Designing a minibinder for a HicB family antitoxin

The target is a type II toxin-antitoxin system HicB family antitoxin from Bacillales.

Target sequence: MKKEFKQTAVFYYEHHYAKKGDYQIHVRFPDLLALGLPAFTVGNSLEDAIEAAKEILEMMVECAEEDGIVLPDPTPIEMIQIDRGFDLDAPPFRILVEHVSIYL

Starting binder: MRSRRERRAERRRRIRSDPLARRRLRTIKRALQAEYVRQNGRPPTRRERIEEVAEYVRSPGRSDPAIRRFVSRYLDLIEVYLDR

Predicted starting complex, target first:
Amino acid sequence: MKKEFKQTAVFYYEHHYAKKGDYQIHVRFPDLLALGLPAFTVGNSLEDAIEAAKEILEMMVECAEEDGIVLPDPTPIEMIQIDRGFDLDAPPFRILVEHVSIYL
Amino acid sequence: MRSRRERRAERRRRIRSDPLARRRLRTIKRALQAEYVRQNGRPPTRRERIEEVAEYVRSPGRSDPAIRRFVSRYLDLIEVYLDR
């Protein structure tokens, strides 16, 4: 039986840098980023972004295991602080906070 | 025994033939490119991709230890991403 590994992700909907009228969804995992893990990626749709997010989670689990880092329980969705630490010339037009799960 | 060029060519063939490695290469490429685009408003050139990774490797006292370990663990995939 495989065990669920769940983390809270923030999905930032940002206009595409080149294709007018298009967008990308940038994904960040705040709890993992706080540990210094490079837990970020991007997708071209919500479905694509979720798939990419699961792939990055698998890789982060492997990195943490190799380094002896204990991965935290996810911060509840309602407690997530929205990270605005990037250039805001083109801020996100939608933000979604959700759980992403993989099975180990 | 084998040259550096030959070792790189073998790594590329192995990665291209392995579905899991190809998926992870795509994910690493997307993550690194997305971070660059977010900071600069455009995708990186090949030279800029190489410089970004080299900065992580070259400056260990200023690099986040977790980032260095991530690069080290996935170096084969990152090298394929950089090699155009």
């Amino acid at each position: 039986m495989k065990k669920e590994f769940k983390q809270t992700a923030v999905f930032y909907y940002e206009h595409h840098y080149a294709k007018k009228g298009d967008y990308q969804i940038h994904v960040r995992f705040p709890d993992l980023l706080a540990l210094g893990l490079p837990a970020f990626t991007v997708g071209n749709s919500l479905e694509d972004a979720i798939e990419a997010a699961k792939e990055i989670l698998e890789m982060m689990v492997e990195c943490a295991e190799e380094d002896g880092i204990v991965l935290p329980d996810p911060t509840p969705i309602e407690m997530i602080q929205i990270d605005r630490g990037f250039d805001l010339d083109a801020p996100p037009f939608r933000i979604l906070v959700e759980h992403v799960s993989i099975y180990l | 025994m084998r040259s550096r060029r030959e070792r790189r060519a073998e790594r590329r063939r192995r990665i291209r033939s392995d579905p899991l490695a190809r998926r992870r290469l795509r994910t690493i490429k997307r993550a690194l490119q997305a971070e660059y685009v977010r900071q600069n408003g455009r995708p990186p050139t090949r030279r800029e991709r190489i410089e970004e990774v080299a900065e992580y490797v070259r400056s260990p006292g200023r690099s986040d230890p977790a980032i260095r370990r991530f690069v080290s663990r996935y170096l084969d995939l990152i090298e394929v991403y950089l090699d155009r």

Every structure and binding outcome here is predicted by computation, not measured.

The first variant, Ile28Glu/Tyr74Phe, is predicted to bind far more weakly than the starting design, our initial template, and has no reliable pose. In the template, Ile28 in helix 2 and Tyr74 in helix 4 both rest on the target's Met59, and Tyr74 hydrogen-bonds to that residue's backbone and to target Glu62. Phenylalanine cannot make those bonds, and glutamate brings a charge to a nonpolar contact, so either could be responsible.

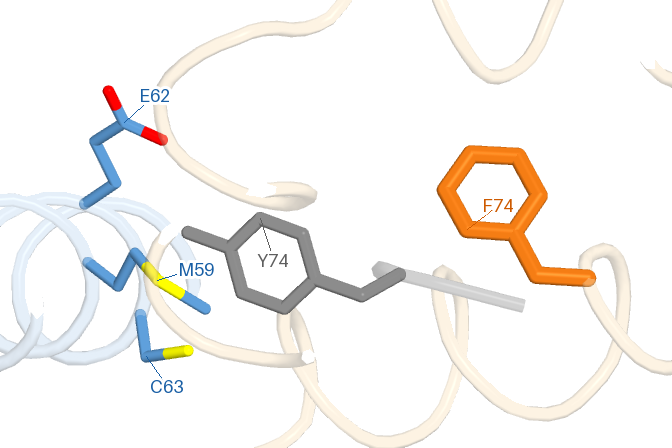
Tyr74Phe beside target Met59, Glu62 and Cys63, with the old side chain gray, the new one orange and target residues blue. Dashes in these pictures mark polar contacts in a single prediction; only those that persist from model to model count as bonds in the text.

Arg23Trp/Arg38Asn is far inferior by the score and cannot be placed with confidence. Both mutations remove salt bridges from helix 2: Arg23 pairs with the target's Glu55 and Glu58, and Arg38 with its Glu14. Neutral replacements probably serve these acidic sites poorly.

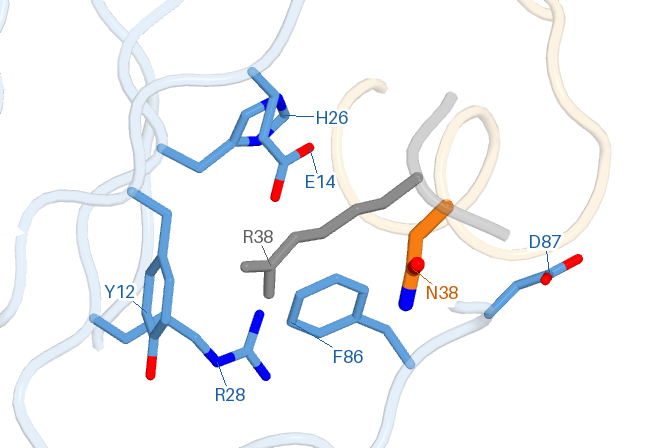
Arg38Asn near target Glu14, His26 and Arg28.

With Arg30Phe/Arg38His/Ile67Leu/Phe70Ile, predicted binding is much weaker and the pose uncertain. The changes give up Arg30's salt bridge to target Asp48 and again disturb position 38. They also remove the Phe70 ring from the target's Pro38, Met59, Met60 and Cys63, a hydrophobic patch that isoleucine may cover less well.

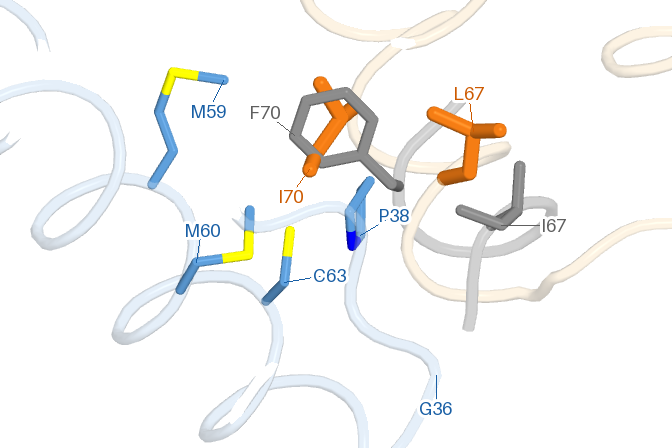
Phe70Ile and Ile67Leu near target Pro38, Met59, Met60 and Cys63.

Pro43Gln/Arg69Lys is predicted to bind more weakly than the template. Gln43, in a loop, adds a hydrogen bond to target Tyr17, and Lys69 keeps the salt bridge to target Asp67 but no longer packs against it. Elsewhere, contacts are both gained and lost, with Phe70 leaving target Cys63. The lost packing may outweigh the new bond.

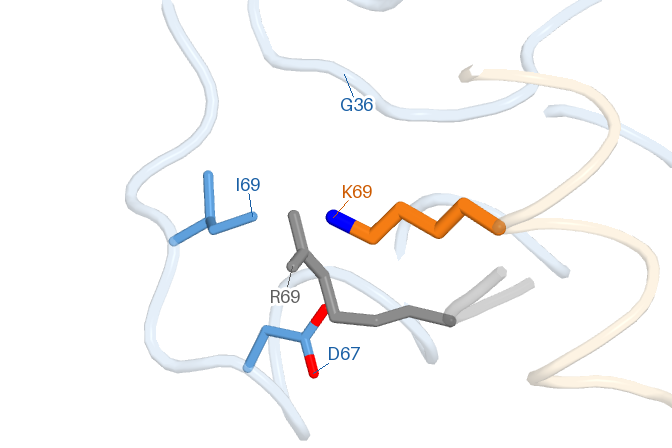
Arg69Lys near target Asp67 and Ile69.

Thr27Ser/Arg69Asn is superior by the score and becomes the template. Ser27 keeps the hydrogen bond to target Glu55 while shedding threonine's packing on Glu55 and Ile56. Asn69 still lies against target Asp67, with a hydrogen bond replacing the salt bridge. The binder's Arg30 also gains contacts with the target's Ala52 and Val42 backbone, so the smaller side chains may let the helices settle better.

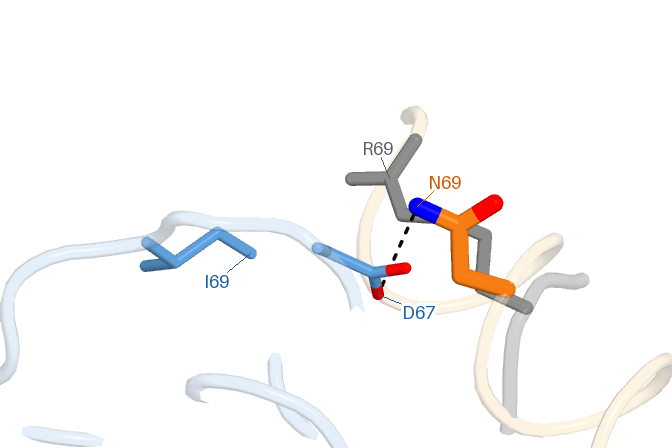
Arg69Asn near target Asp67 and Ile69.

Ile28Met/Val37Arg is predicted to bind much more weakly. Met28 still touches the target's Met59, and Arg37 keeps the contact with its Tyr17 while adding a hydrogen bond to its Gln24. The binder shifts, however, and although it picks up other contacts, Arg23 and Arg26 lose salt bridges to target Glu58 and Glu55. The longer side chains may be accommodated at the expense of the overall fit.

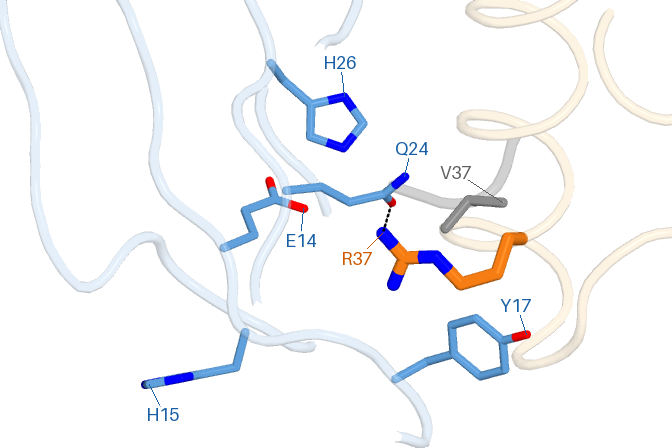
Val37Arg near target Tyr17, Gln24 and His26.

By the score, Val37Ala/Ile67Val is inferior. Ala37 still meets target Tyr17, but the pose moves, and position 67 in helix 4 trades the target's Gly36 for its Phe40. The binder's Glu35 loses both its salt bridge to target Arg28 and its packing on Phe40, which new contacts along helix 4 apparently do not repay.

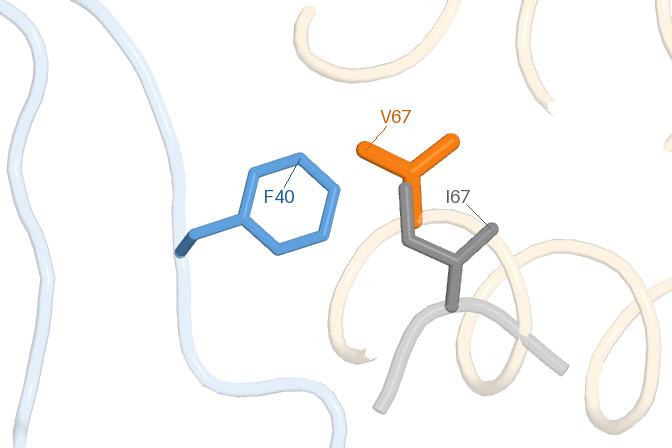
Ile67Val near target Phe40.

For Gln33Lys/Ala34Leu/Asn69Glu/Arg73Lys, the prediction is far weaker binding, with no dependable pose. Ala34 sits against the target's strand at Val42, where leucine may be too large. Glu69 would also put a negative charge next to target Asp67, where asparagine makes a hydrogen bond. The four effects cannot be separated.

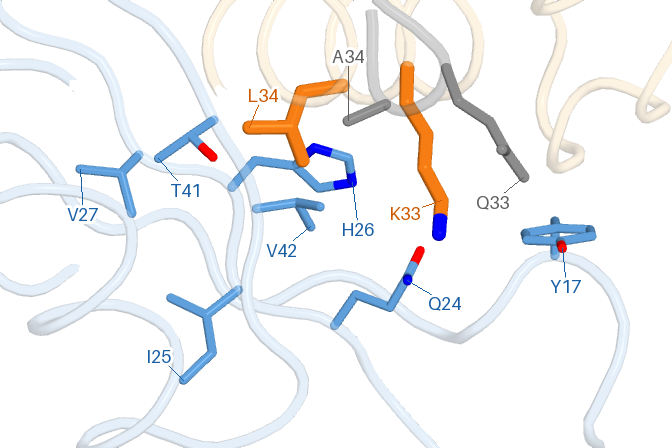
Ala34Leu and Gln33Lys near target Tyr17, Thr41 and Val42.

Arg23Tyr/Arg30Phe/Val37Phe/Tyr74Asp comes out far inferior by the score, and its placement is unresolved. Aromatic rings replace the arginines that pair with target Glu58 and Asp48, while Asp74 exchanges the ring on target Met59 for a carboxylate near target Glu62. Together these probably undo much of the charge complementarity.

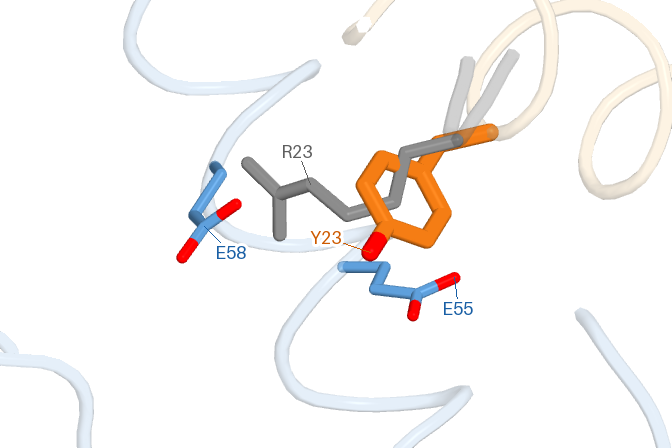
Arg23Tyr near target Glu55 and Glu58.

Ala31Gly/Val37Ile/Pro60Asn/Asp64Asn is predicted to bind more tightly, and all four mutations are carried forward. Gly31 only grazes the target's Phe40, on which alanine packed, and Ile37 stays on its Tyr17. Positions 60, in helix 3, and 64, in the following loop, previously made little contact. Now Asn60 lies against target Gly36 and Asn64 hydrogen-bonds to the backbone of target Leu35. This extra grip on the target's loop region is a plausible source of the gain, though no mutation is tested alone.

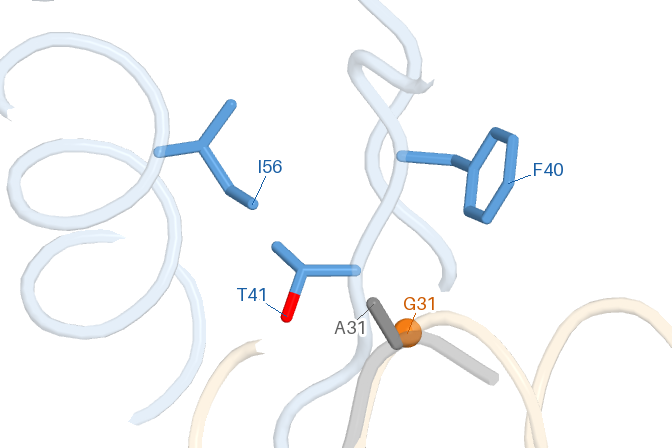
Ala31Gly near target Phe40, Thr41 and Ile56.

Arg23Ile/Arg24Ala/Gly41Phe/Tyr56Arg is predicted to bind far more weakly than this new template and finds no convincing pose. Arg23 and Arg24 together bridge to the target's Glu55, Glu58 and Glu62, which nonpolar residues cannot do. Tyr56 in helix 3 is lost too, a residue that packs on target Pro38 and hydrogen-bonds to the backbone of target Gly36 and Leu37.

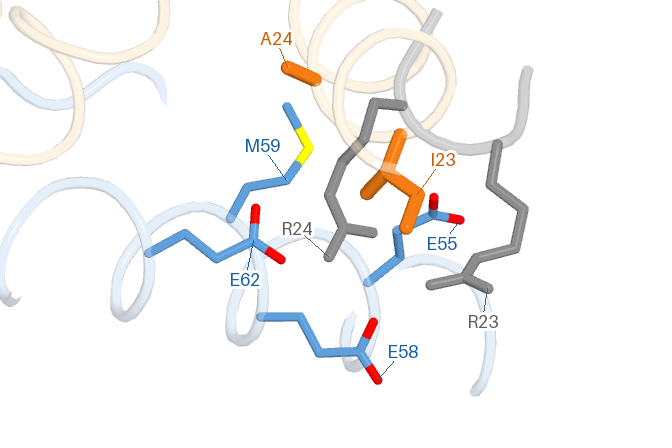
Arg23Ile and Arg24Ala near target Glu55, Glu58, Met59 and Glu62.

The score also makes Arg24Met/Arg38Leu/Pro43His/Tyr56Phe far inferior, with no trustworthy pose. Methionine, leucine and phenylalanine could preserve some packing, but they lack the charges of Arg24 and Arg38 and the hydroxyl of Tyr56. The salt bridges to target Glu14, Glu58 and Glu62 go, along with hydrogen bonding to the target's loop, suggesting that shape alone is insufficient.

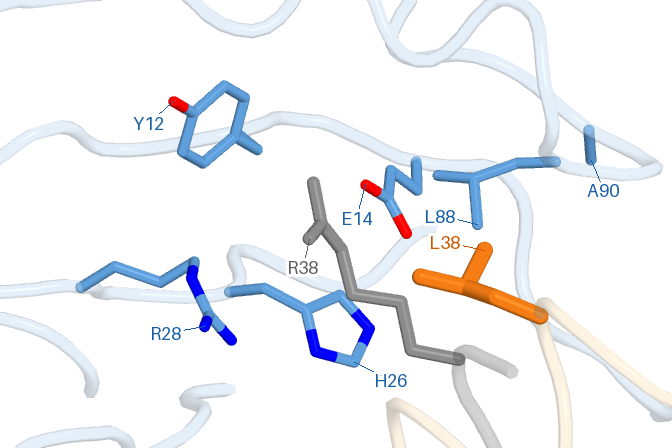
Arg38Leu near target Tyr12, Glu14, His26 and Arg28.

Leu32Phe/Glu35Met gives much weaker predicted binding and an indeterminate pose. Both template residues lie against the target's Phe40, and Glu35 also pairs with its Arg28. Methionine forfeits that salt bridge, and a ring at position 32 may crowd the site.

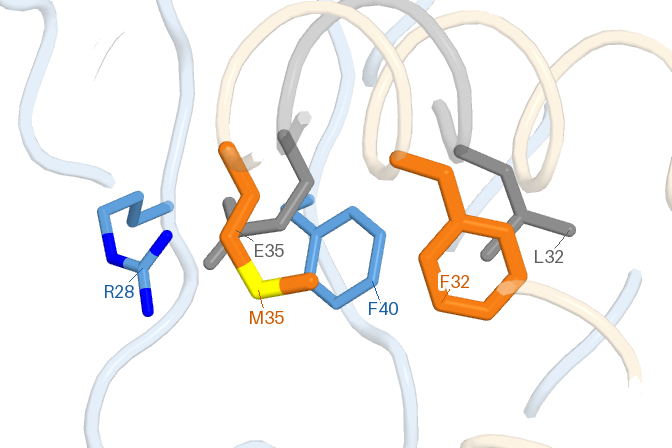
Glu35Met and Leu32Phe near target Arg28 and Phe40.

Gln39Arg/Arg42Gln/Pro43Ala/Arg73Lys is about level by the score, so the template stays. Positions 39 and 42 hardly engage the target, and Ala43 only brushes its Tyr17, where proline packed. Lys73 loses the salt bridge to target Glu62 but keeps the one to Glu66, along with packing on Glu62 and Cys63. Lysine seems adequate here, making it a less likely culprit in the earlier variant that carried it.

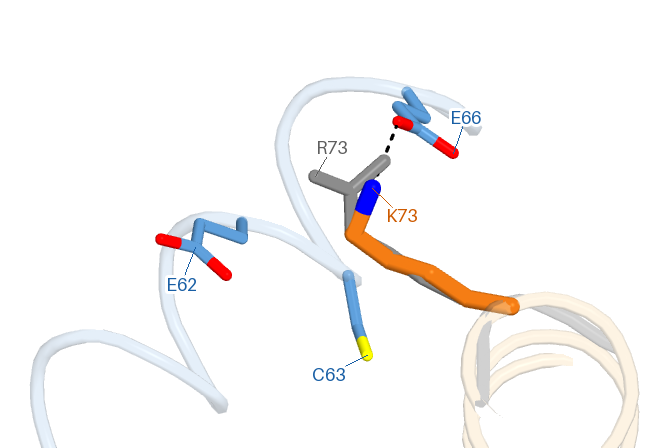
Arg73Lys near target Glu62, Cys63 and Glu66.

Phe70Tyr/Val71Leu is predicted to bind more tightly and takes over as the template. Tyr70 covers the same target residues as phenylalanine did, Pro38, Met59, Met60 and Cys63, and position 71 has no persistent target contact before or after. The contacts do not explain the gain.

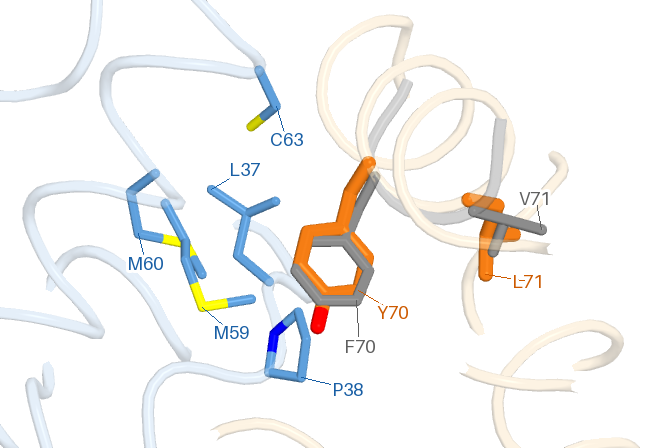
Phe70Tyr and Val71Leu near target Pro38, Met59, Met60 and Cys63.

Leu20Gln/Tyr70Phe is far inferior by the score. Gln20 makes only glancing contact with target Glu55 and Glu58, while the binder's Arg23 loses its packing on the first and its salt bridge to the second. The restored Phe70 leaves target Met59 and touches target Leu37 and Ile69 instead. This is consistent with a preference for tyrosine, but Gln20 could equally be responsible.

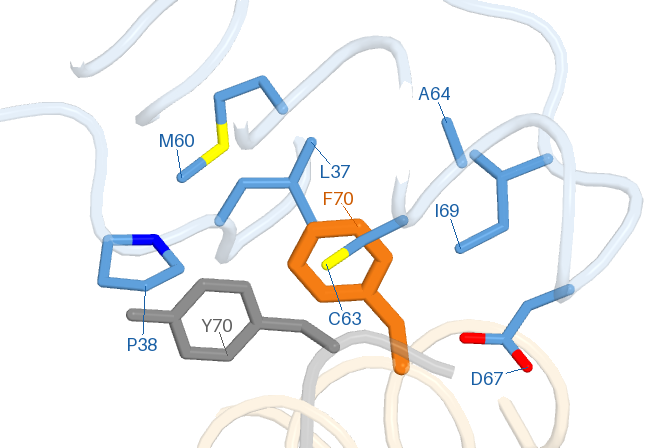
Tyr70Phe near target Leu37, Pro38, Met60 and Cys63.

The best design overall carries Thr27Ser/Ala31Gly/Val37Ile/Pro60Asn/Asp64Asn/Arg69Asn/Phe70Tyr/Val71Leu. It is predicted to bind far more tightly than the starting design, with a confidently modelled interface.

Final binder: MRSRRERRAERRRRIRSDPLARRRLRSIKRGLQAEYIRQNGRPPTRRERIEEVAEYVRSNGRSNPAIRNYLSRYLDLIEVYLDR

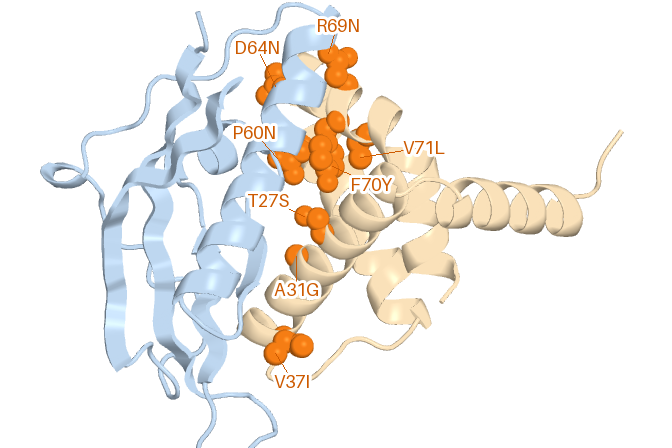
The whole final complex, with the target pale blue, the binder pale orange and side chains that differ from the start as orange spheres.

The predictions favor a binder that meets this target's acidic residues with positive charge: Arg23 and Arg24 at target Glu55, Glu58 and Glu62, Arg30 at target Asp48, Arg38 at target Glu14, and arginine or lysine at position 73 for target Glu66. The binder's Glu35 supplies the reverse pairing with target Arg28. Among these charges, the favored design covers the target's hydrophobic patch around Met59 with Ile28, Tyr70 and Tyr74, and its Phe40 with Leu32.

Small residues at binder positions 27, 31 and 34 appear to suit the close approach of helix 2, with a branched aliphatic residue at 37 against target Tyr17. Neutral polar side chains serve at the edge: Tyr56, Asn60 and Asn64 along target Leu35 to Pro38, and Asn69 at target Asp67. The predictions argue against neutralizing the salt-bridging residues, putting carboxylates near Met59 or the target's acidic residues, and adding bulk along helix 2. Because every variant combines mutations, these preferences are inferences from the pattern as a whole.